User: A lone tyrosine stands out at the binding site of this target, a transcriptional regulator from Accumulibacter sp. The binder is an antibody Fv.

Target: MNWPSLIQDLIGSGLTQAQIAARVDTGQSHISELYRGGRKQPGWSLGERLISLHRERCGKTEQAAA

Starting design: VH: QVQLQESGPGLVKPSETLSLTCTVSGGSVLIRGVQLGWIRQPPGKGLEWIGSILHAGSTNYNPSLKSRVTISVDTSKNQFSLKMNSMTAADTAVYYCARTQLPSLDDDVDGGGNAFAYWGQGTLVTVSS VL: QSALTQPPSVSGAPGQRVAISCTGSSANIGGGQGVHWYQQLPRTAPKLLIYGNSNRHSGVPDRFSGSQSGTSASLVITGLQPEDEADYFCQSYDAKPFFFVFGTGTKVTVL

Predicted starting complex, target first:
């Protein structure tokens, strides 16, 4: 998963980084790190919550990771 | 540099469908993190957002217009379009196409990642009975 | 509440300070959604001026500034110039469901 691109889509859909963090129950600084393309990957549970939020906000998401 | 230009008829009869197209040049119509939008302005009045379309095809519409509005993208022509059914005299306005800026770290911290930075020149649509 | 409330007009002499208020609700400005400001010169398209409450768009003079508190936002123009005579619109958005909302607009007159 390209986490910077996922975060960029969520911001473009009308969420701030703080709102993304609140929706997925993490710190805003963690969202900032993912957006900047930092070396950290989200844990599987956070990653699933981010993908679910992206589907909700951005609708017809790109095809499931093939 | 990204540029937007509206095209379509300037005159529409009551009850008919408005169809406008926005041609994007200097950049792709498909960009992650931006919204492609339509905004209108009745003569001498304020701005009203009609709706937007996102990269993956998801749409958001003004709740007051949602039942009669469709926005779509044609990637082969680098265009996006507005259709608005059941036009009335109240729909007479200048119609703008617009695109939001790309989000940045500073913008998204301050809640600014979705401001409309690119606008077409606008096209007057008159609904004449 | 489909529009953000702005005063219809404000005026000032060259060099003076004017402020334009933009009042929304807990569903938009009060929910942490950013406020954007647009300048519209006569018979032209709107131009992005301020985004995310306080960030100036590229090329915008520093005499334009924005702020947000509670359910309201403000655009301040200091050192008012004749070319600042225009209509000004704030914009925010509701997040649930998503929709953009513009302010009612303010005409700035330079005396």

How should I read the results?

Expert: Structures and effects alike are computed, by comparing modelled interfaces, and none is measured. Binder residues carry HC or LC for heavy or light chain, numbered sequentially along each. Unprefixed residues, like that tyrosine, Tyr35, are the target's. Each step modifies the incumbent, the best design so far.

User: HC Ser58 packs against Cys58, and the LC Gly31 backbone hydrogen-bonds to Gln19. Is predicted binding preserved with HC serine 58 to arginine and LC glycine 31 to arginine?

Expert: Preserved and greatly improved, making this the incumbent. HC Arg58 hydrogen-bonds to the Glu56 backbone and lies against Arg57, Cys58 and Thr61, while LC Arg31 only grazes Gln19. The HC arginine probably matters more, since exposed carbonyls at a helix end suit a positive side chain.

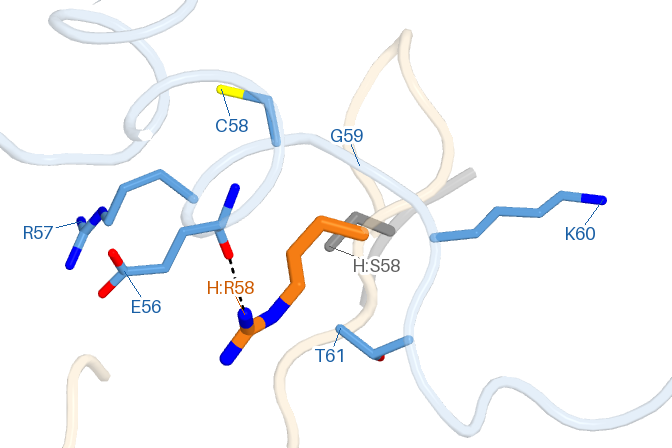
HC serine 58 to arginine beside Glu56, Arg57 and Cys58, with the old side chain gray, the new orange and target residues blue. In every panel, a dashed line is a polar contact in that particular model; only those that persist from model to model count as bonds in the text.

User: HC Gln35 hydrogen-bonds to the Gly12 backbone, and HC Ala56 contacts Cys58 and Lys60. What do HC glutamine 35 to tryptophan and HC alanine 56 to valine do to predicted affinity?

Expert: They reduce it sharply. The model finds no reliable pose, so crowding by a rigid ring or a branched side chain is only a guess.

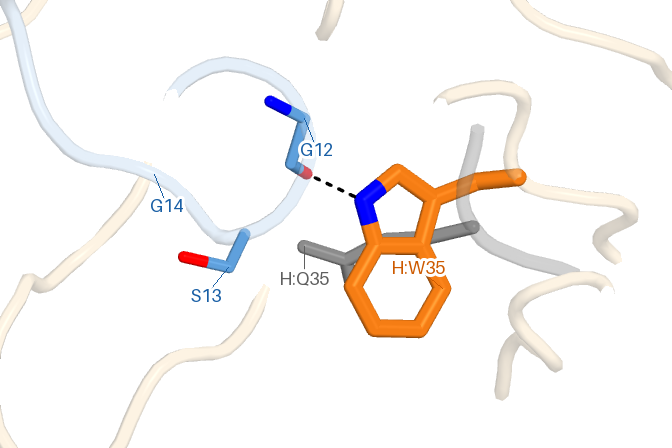
HC glutamine 35 to tryptophan near Gly12, Ser13 and Gly14.

User: HC Pro103 rests on Gln8 and Ile11, and HC Gly111 brushes Thr16. With HC proline 103 to serine and HC glycine 111 to serine, would modelled binding fall below the incumbent's?

Expert: Yes, far below. The pose is again uncertain, leaving no contacts to explain it. Either substitution might reshape CDR-H3.

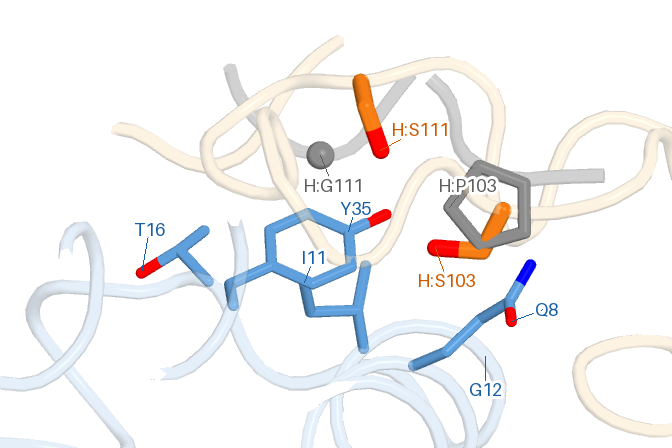
HC proline 103 to serine and HC glycine 111 to serine, overlaid on the earlier pose near Gln8, Ile11 and Thr16.

User: HC Arg58 holds the Glu56 backbone, and HC Pro103 covers Gln8 and Ile11. After HC arginine 58 to phenylalanine and HC proline 103 to alanine, is the binder predicted to attach better?

Expert: No, less well. Phenylalanine lies against Arg57, Cys58 and Gly59 but cannot bond to Glu56, and alanine hardly reaches Ile11. Both losses may count.

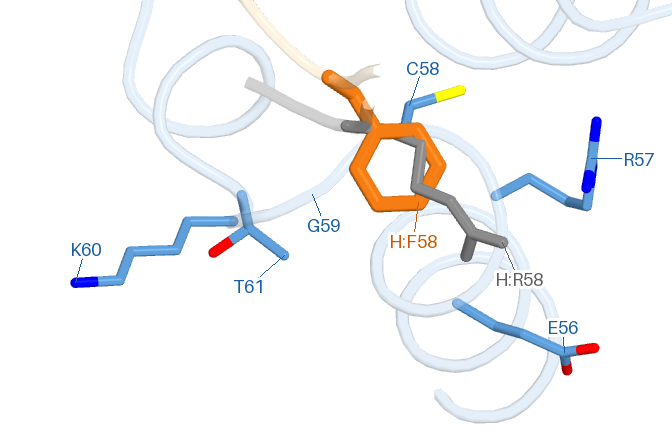
HC arginine 58 to phenylalanine beside Glu56, Arg57 and Cys58.

User: HC Leu54 touches Ser13 and Cys58, and LC Phe98 leans on Arg57. Predicted gain, loss or no change from HC leucine 54 to methionine and LC phenylalanine 98 to aspartate?

Expert: Gain, and both carry forward. Methionine keeps the same partners, while aspartate forms a salt bridge with Arg57. That charge pairing is the likelier cause.

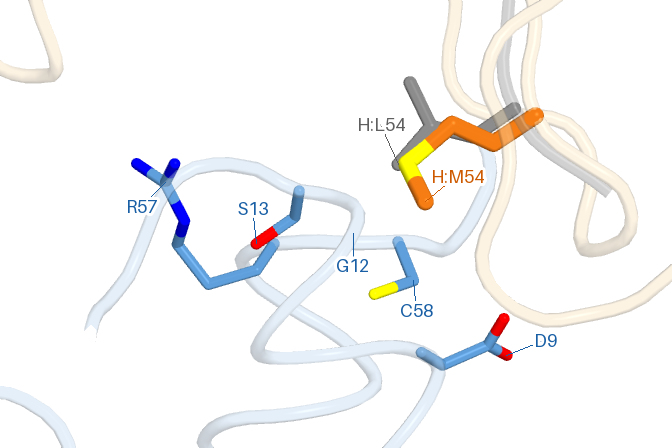
HC leucine 54 to methionine near Ser13 and Cys58.

User: HC Leu105 sits on Tyr35, and LC Ala95 skims Gly14, Leu15 and Arg57. Could HC leucine 105 to proline and LC alanine 95 to valine weaken the interaction?

Expert: Unlikely; they are predicted to strengthen it, and both join the incumbent. Proline nestles against Tyr35 and Arg36, adding a backbone hydrogen bond to Arg36, while valine makes only light contacts. The proline ring may steady the loop against the tyrosine.

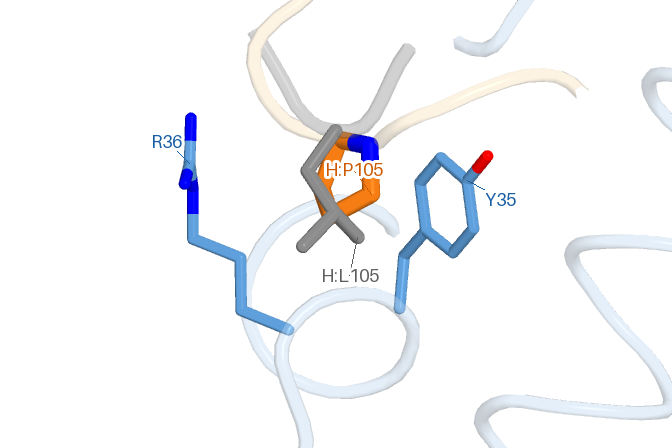
HC leucine 105 to proline beside Tyr35 and Arg36.

User: HC Asp110 touches Thr16 and bonds to the Gln17 backbone, and LC Asp98 pairs with Arg57. Does predicted binding survive HC aspartate 110 to serine and LC aspartate 98 to lysine?

Expert: No, it drops steeply. Serine loses the Gln17 bond, and lysine puts a positive charge beside Arg57. Repulsion probably compounds the loss of two polar anchors.

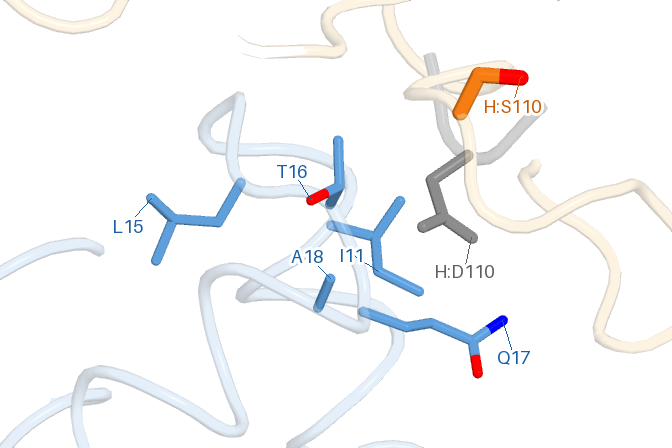
HC aspartate 110 to serine near Thr16 and Gln17.

User: HC Met54 contacts Ser13 and Cys58, and HC Arg58 runs from Glu56 to Gly59. How do HC methionine 54 to leucine and HC arginine 58 to alanine affect computed affinity?

Expert: They lower it. Leucine keeps methionine's partners, but alanine retains only Cys58. As with phenylalanine, the missing hydrogen bonds at the helix end are a plausible cause.

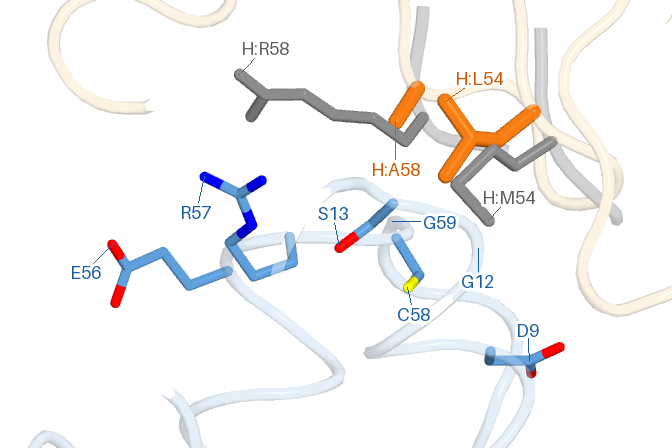
HC methionine 54 to leucine and HC arginine 58 to alanine near Ser13, Glu56 and Cys58.

User: LC Tyr93 bonds to the Ser13 backbone and covers Gly14, and LC Asp98 bridges to Arg57. Would LC tyrosine 93 to phenylalanine with LC aspartate 98 to histidine bind less well in the model?

Expert: Yes, less well. Phenylalanine still covers Gly14 but lacks the hydroxyl for Ser13, and histidine offers Arg57 a hydrogen bond without a negative charge. Either could be responsible.

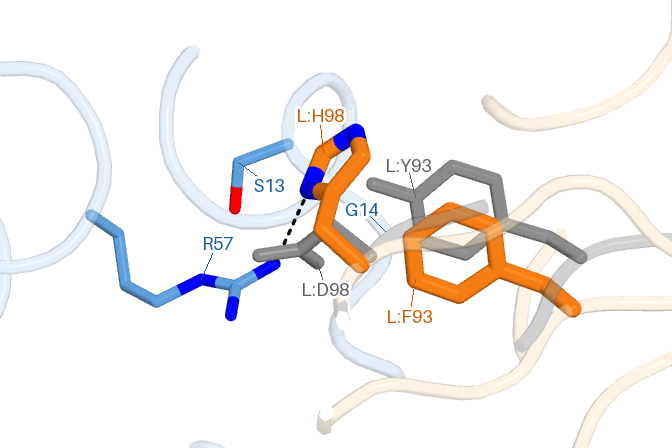
LC tyrosine 93 to phenylalanine and LC aspartate 98 to histidine near Ser13, Gly14 and Arg57.

User: The HC Gly33 backbone bonds to Asp9, and HC Asp110 holds Thr16 and Gln17. Is attachment expected to improve after HC glycine 33 to arginine and HC aspartate 110 to asparagine?

Expert: No, it worsens. Arginine gains a salt bridge with Asp9 and hydrogen bonds to Ser5 and Gln8, but asparagine lets go of Gln17 and HC Gln35 loses Gly12. The new contacts apparently fail to repay those losses.

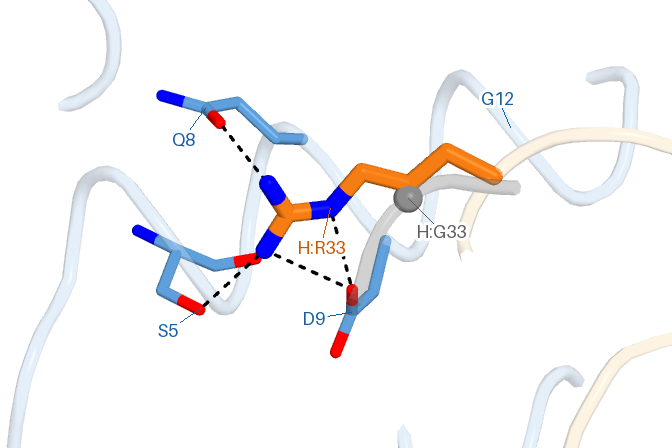
HC glycine 33 to arginine near Ser5, Gln8 and Asp9.

User: HC Gln35 bonds to Gly12, HC Val109 has no steady partner, and HC Asp110 bonds to Gln17. Predicted gain, loss or no change from HC glutamine 35 to arginine, HC valine 109 to aspartate and HC aspartate 110 to asparagine?

Expert: Essentially no change, so the incumbent stays. Arginine keeps the Gly12 backbone bond, while the other two only brush the Thr16 region. HC Asn114 gains a bond to Gly14, perhaps offsetting the one lost at Gln17.

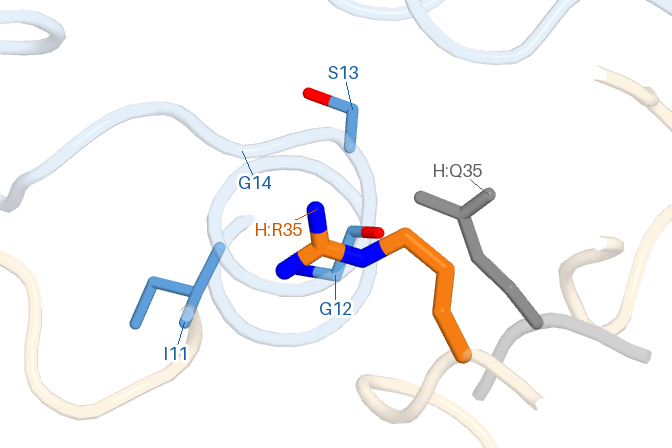
HC glutamine 35 to arginine beside Gly12 and Ser13.

User: HC Leu102 grazes Gln8, and LC Asp98 pairs with Arg57. Could HC leucine 102 to isoleucine and LC aspartate 98 to valine weaken the interaction?

Expert: Yes, weakening is predicted. Isoleucine is just as peripheral, and valine scarcely meets Arg57, which points to the lost salt bridge.

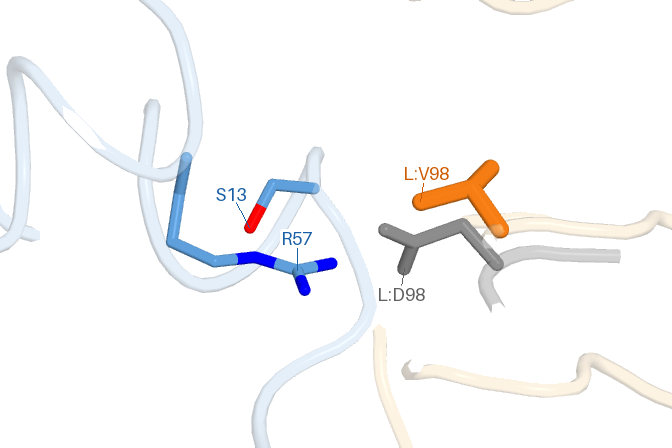
LC aspartate 98 to valine near Ser13 and Arg57.

User: HC Pro105 fits against Tyr35 and Arg36, and LC Tyr93 against Ser13 and Gly14. Is modelled binding preserved with HC proline 105 to leucine and LC tyrosine 93 to arginine?

Expert: No, it is greatly reduced. Leucine loses Arg36, and HC Ser104 loses its backbone bond to Tyr35. Arginine does bond to the Gly12 and Ser13 backbones, but may bring unwelcome charge near Arg57.

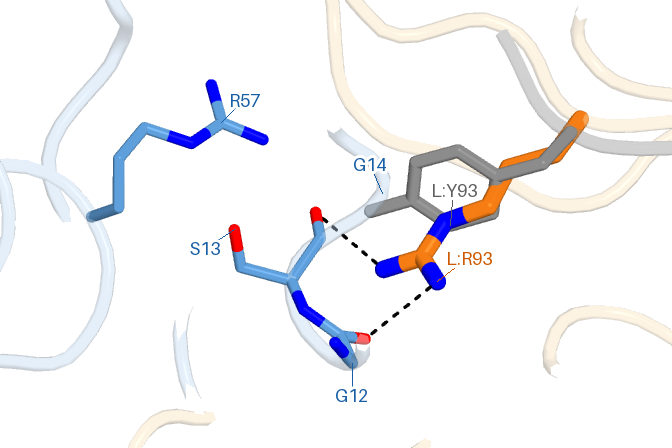
LC tyrosine 93 to arginine near Gly12, Ser13, Gly14 and Arg57.

User: HC Val109 lacks a steady contact, HC Asp110 holds Thr16 and Gln17, and LC Arg31 skims Gln19. What do HC valine 109 to aspartate, HC aspartate 110 to asparagine and LC arginine 31 to glycine do to predicted affinity?

Expert: They raise it, giving a new incumbent. HC Asp109 takes over from the now disengaged HC Asn110, bonding to the Gln17 and Ala18 backbones. Free amide groups at a helix start suit a carboxylate. LC Gly31 regains its Gln19 bond, and HC Asn114 engages Gly14. The same HC pair brought no gain with arginines at HC 35 and LC 31, so context seems to matter.

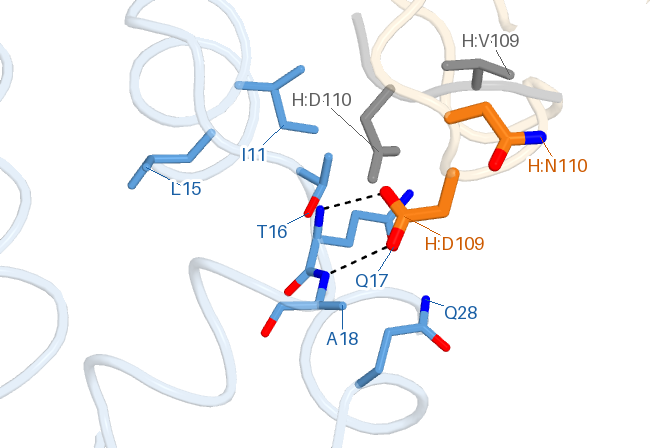
HC valine 109 to aspartate and HC aspartate 110 to asparagine near Thr16, Gln17 and Ala18.

User: HC Asp109 caps that helix, and HC Asn114 bonds to the Gly14 backbone. Would HC aspartate 109 to threonine with HC asparagine 114 to leucine be expected to bind less well?

Expert: Yes. Threonine makes no lasting contact, and leucine lies on Gly12 and Gly14 without the hydrogen bond. Packing seems a poor replacement for these polar links.

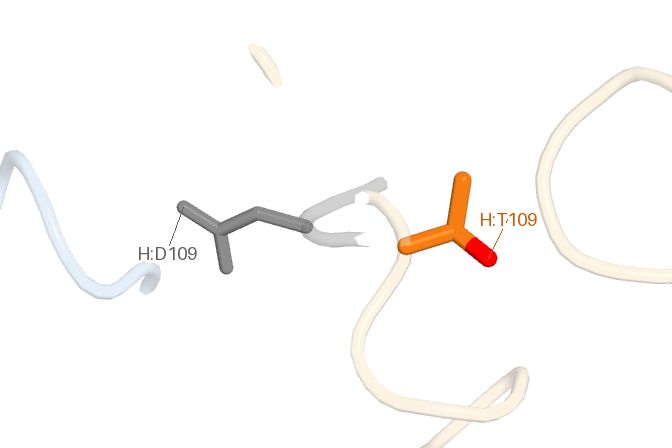
HC aspartate 109 to threonine, with the old binder overlaid on the new pose and no target residue close enough to draw.

User: HC Asp109 grips Gln17 and Ala18, and LC Asp98 pairs with Arg57. After HC aspartate 109 to glycine and LC aspartate 98 to glutamate, does the modelled binder attach better?

Expert: No, far less well. Glutamate keeps the salt bridge, whereas glycine only brushes Thr16. The lost helix cap is the main suspect, though the longer acid could contribute.

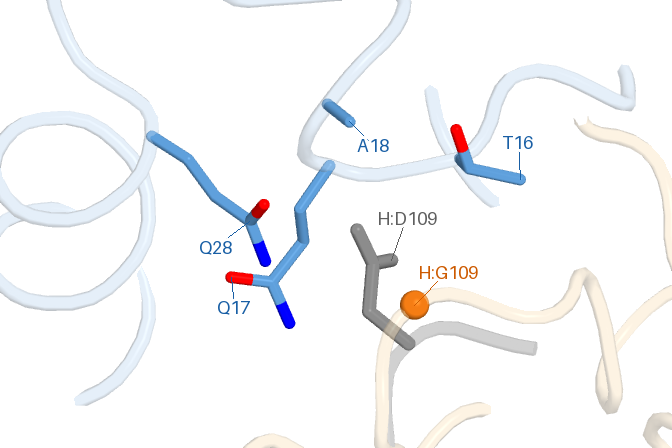
HC aspartate 109 to glycine near Thr16, Gln17 and Ala18.

User: HC Pro103 contacts Gln8, Ile11 and Tyr35, and HC Asp106 forms a salt bridge with Arg36. Predicted gain, loss or no change from HC proline 103 to glutamine and HC aspartate 106 to glutamate?

Expert: No real change, and neither is kept. Glutamine covers Ile11, with backbone bonds to Gln8 and Tyr35, while glutamate disengages. The Arg36 bridge appears dispensable here, as does this proline.

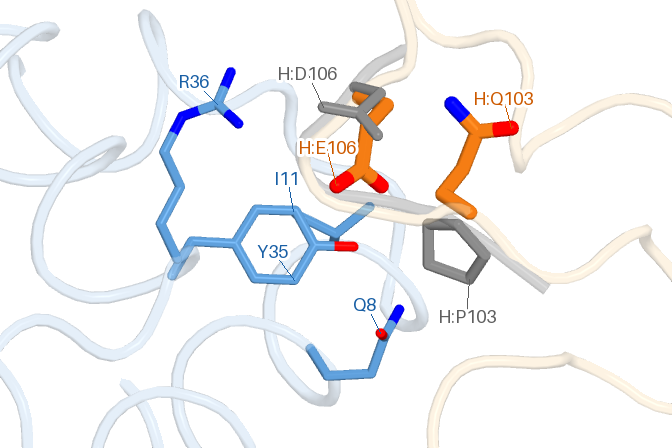
HC proline 103 to glutamine and HC aspartate 106 to glutamate near Gln8, Ile11, Tyr35 and Arg36.

User: HC Arg32 forms a salt bridge with Asp9, and HC Ile53 has no steady target contact. Could HC arginine 32 to valine and HC isoleucine 53 to phenylalanine weaken the interaction?

Expert: Unlikely; predicted binding stays similar, and the incumbent stands. Valine settles against Ser5, Gln8 and Asp9, while phenylalanine remains out of contact. That packing, plus a restored HC Gly33 bond to Asp9, may compensate for the bridge.

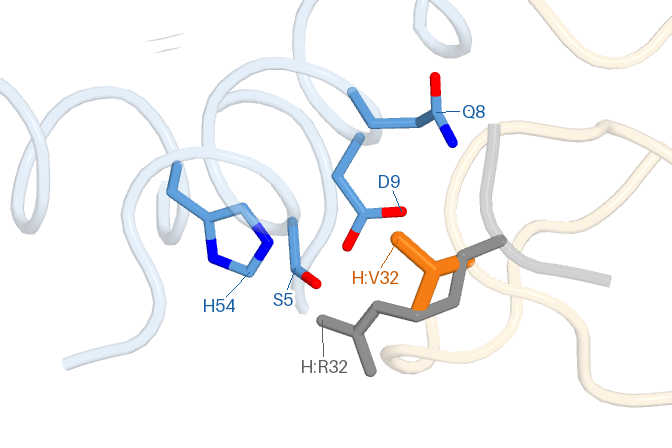
HC arginine 32 to valine near Ser5, Gln8 and Asp9.

User: Which design comes out best?

Expert: The incumbent formed when HC Asp109 caps the helix, which is predicted to bind far better than the start. Its substitutions are HC Met54, HC Arg58, HC Pro105, HC Asp109, HC Asn110, LC Val95 and LC Asp98.

Final design: VH: QVQLQESGPGLVKPSETLSLTCTVSGGSVLIRGVQLGWIRQPPGKGLEWIGSIMHAGRTNYNPSLKSRVTISVDTSKNQFSLKMNSMTAADTAVYYCARTQLPSPDDDDNGGGNAFAYWGQGTLVTVSS VL: QSALTQPPSVSGAPGQRVAISCTGSSANIGGGQGVHWYQQLPRTAPKLLIYGNSNRHSGVPDRFSGSQSGTSASLVITGLQPEDEADYFCQSYDVKPDFFVFGTGTKVTVL

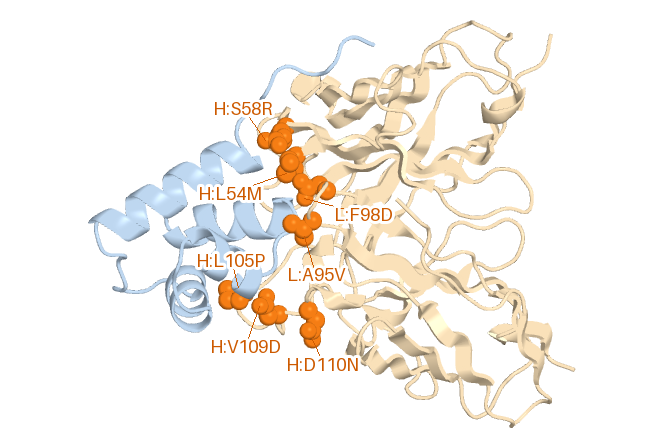
The final complex, with the target pale blue, the binder pale orange and side chains differing from the start as orange spheres.

User: What does this target want from a binder?

Expert: The predictions favor charges matched to helix ends: aspartate at HC 109 for the Gln17 and Ala18 amides, and arginine at HC 58 for the Glu56 backbone. They also favor aspartate at LC 98 opposite Arg57, and proline at HC 105 against Tyr35 and Arg36. The backbone from Gly12 to Gly14 suits hydrogen-bonding side chains such as HC Gln35, LC Tyr93 and HC Asn114. HC 103 seems to need enough bulk to cover Ile11, while the salt bridges to Asp9 and Arg36 look replaceable.

They disfavor a positive or neutral residue at LC 98, removing the helix-capping acid, and trading backbone hydrogen bonds for nonpolar packing. Because substitutions always come in groups, each single-residue preference remains an inference.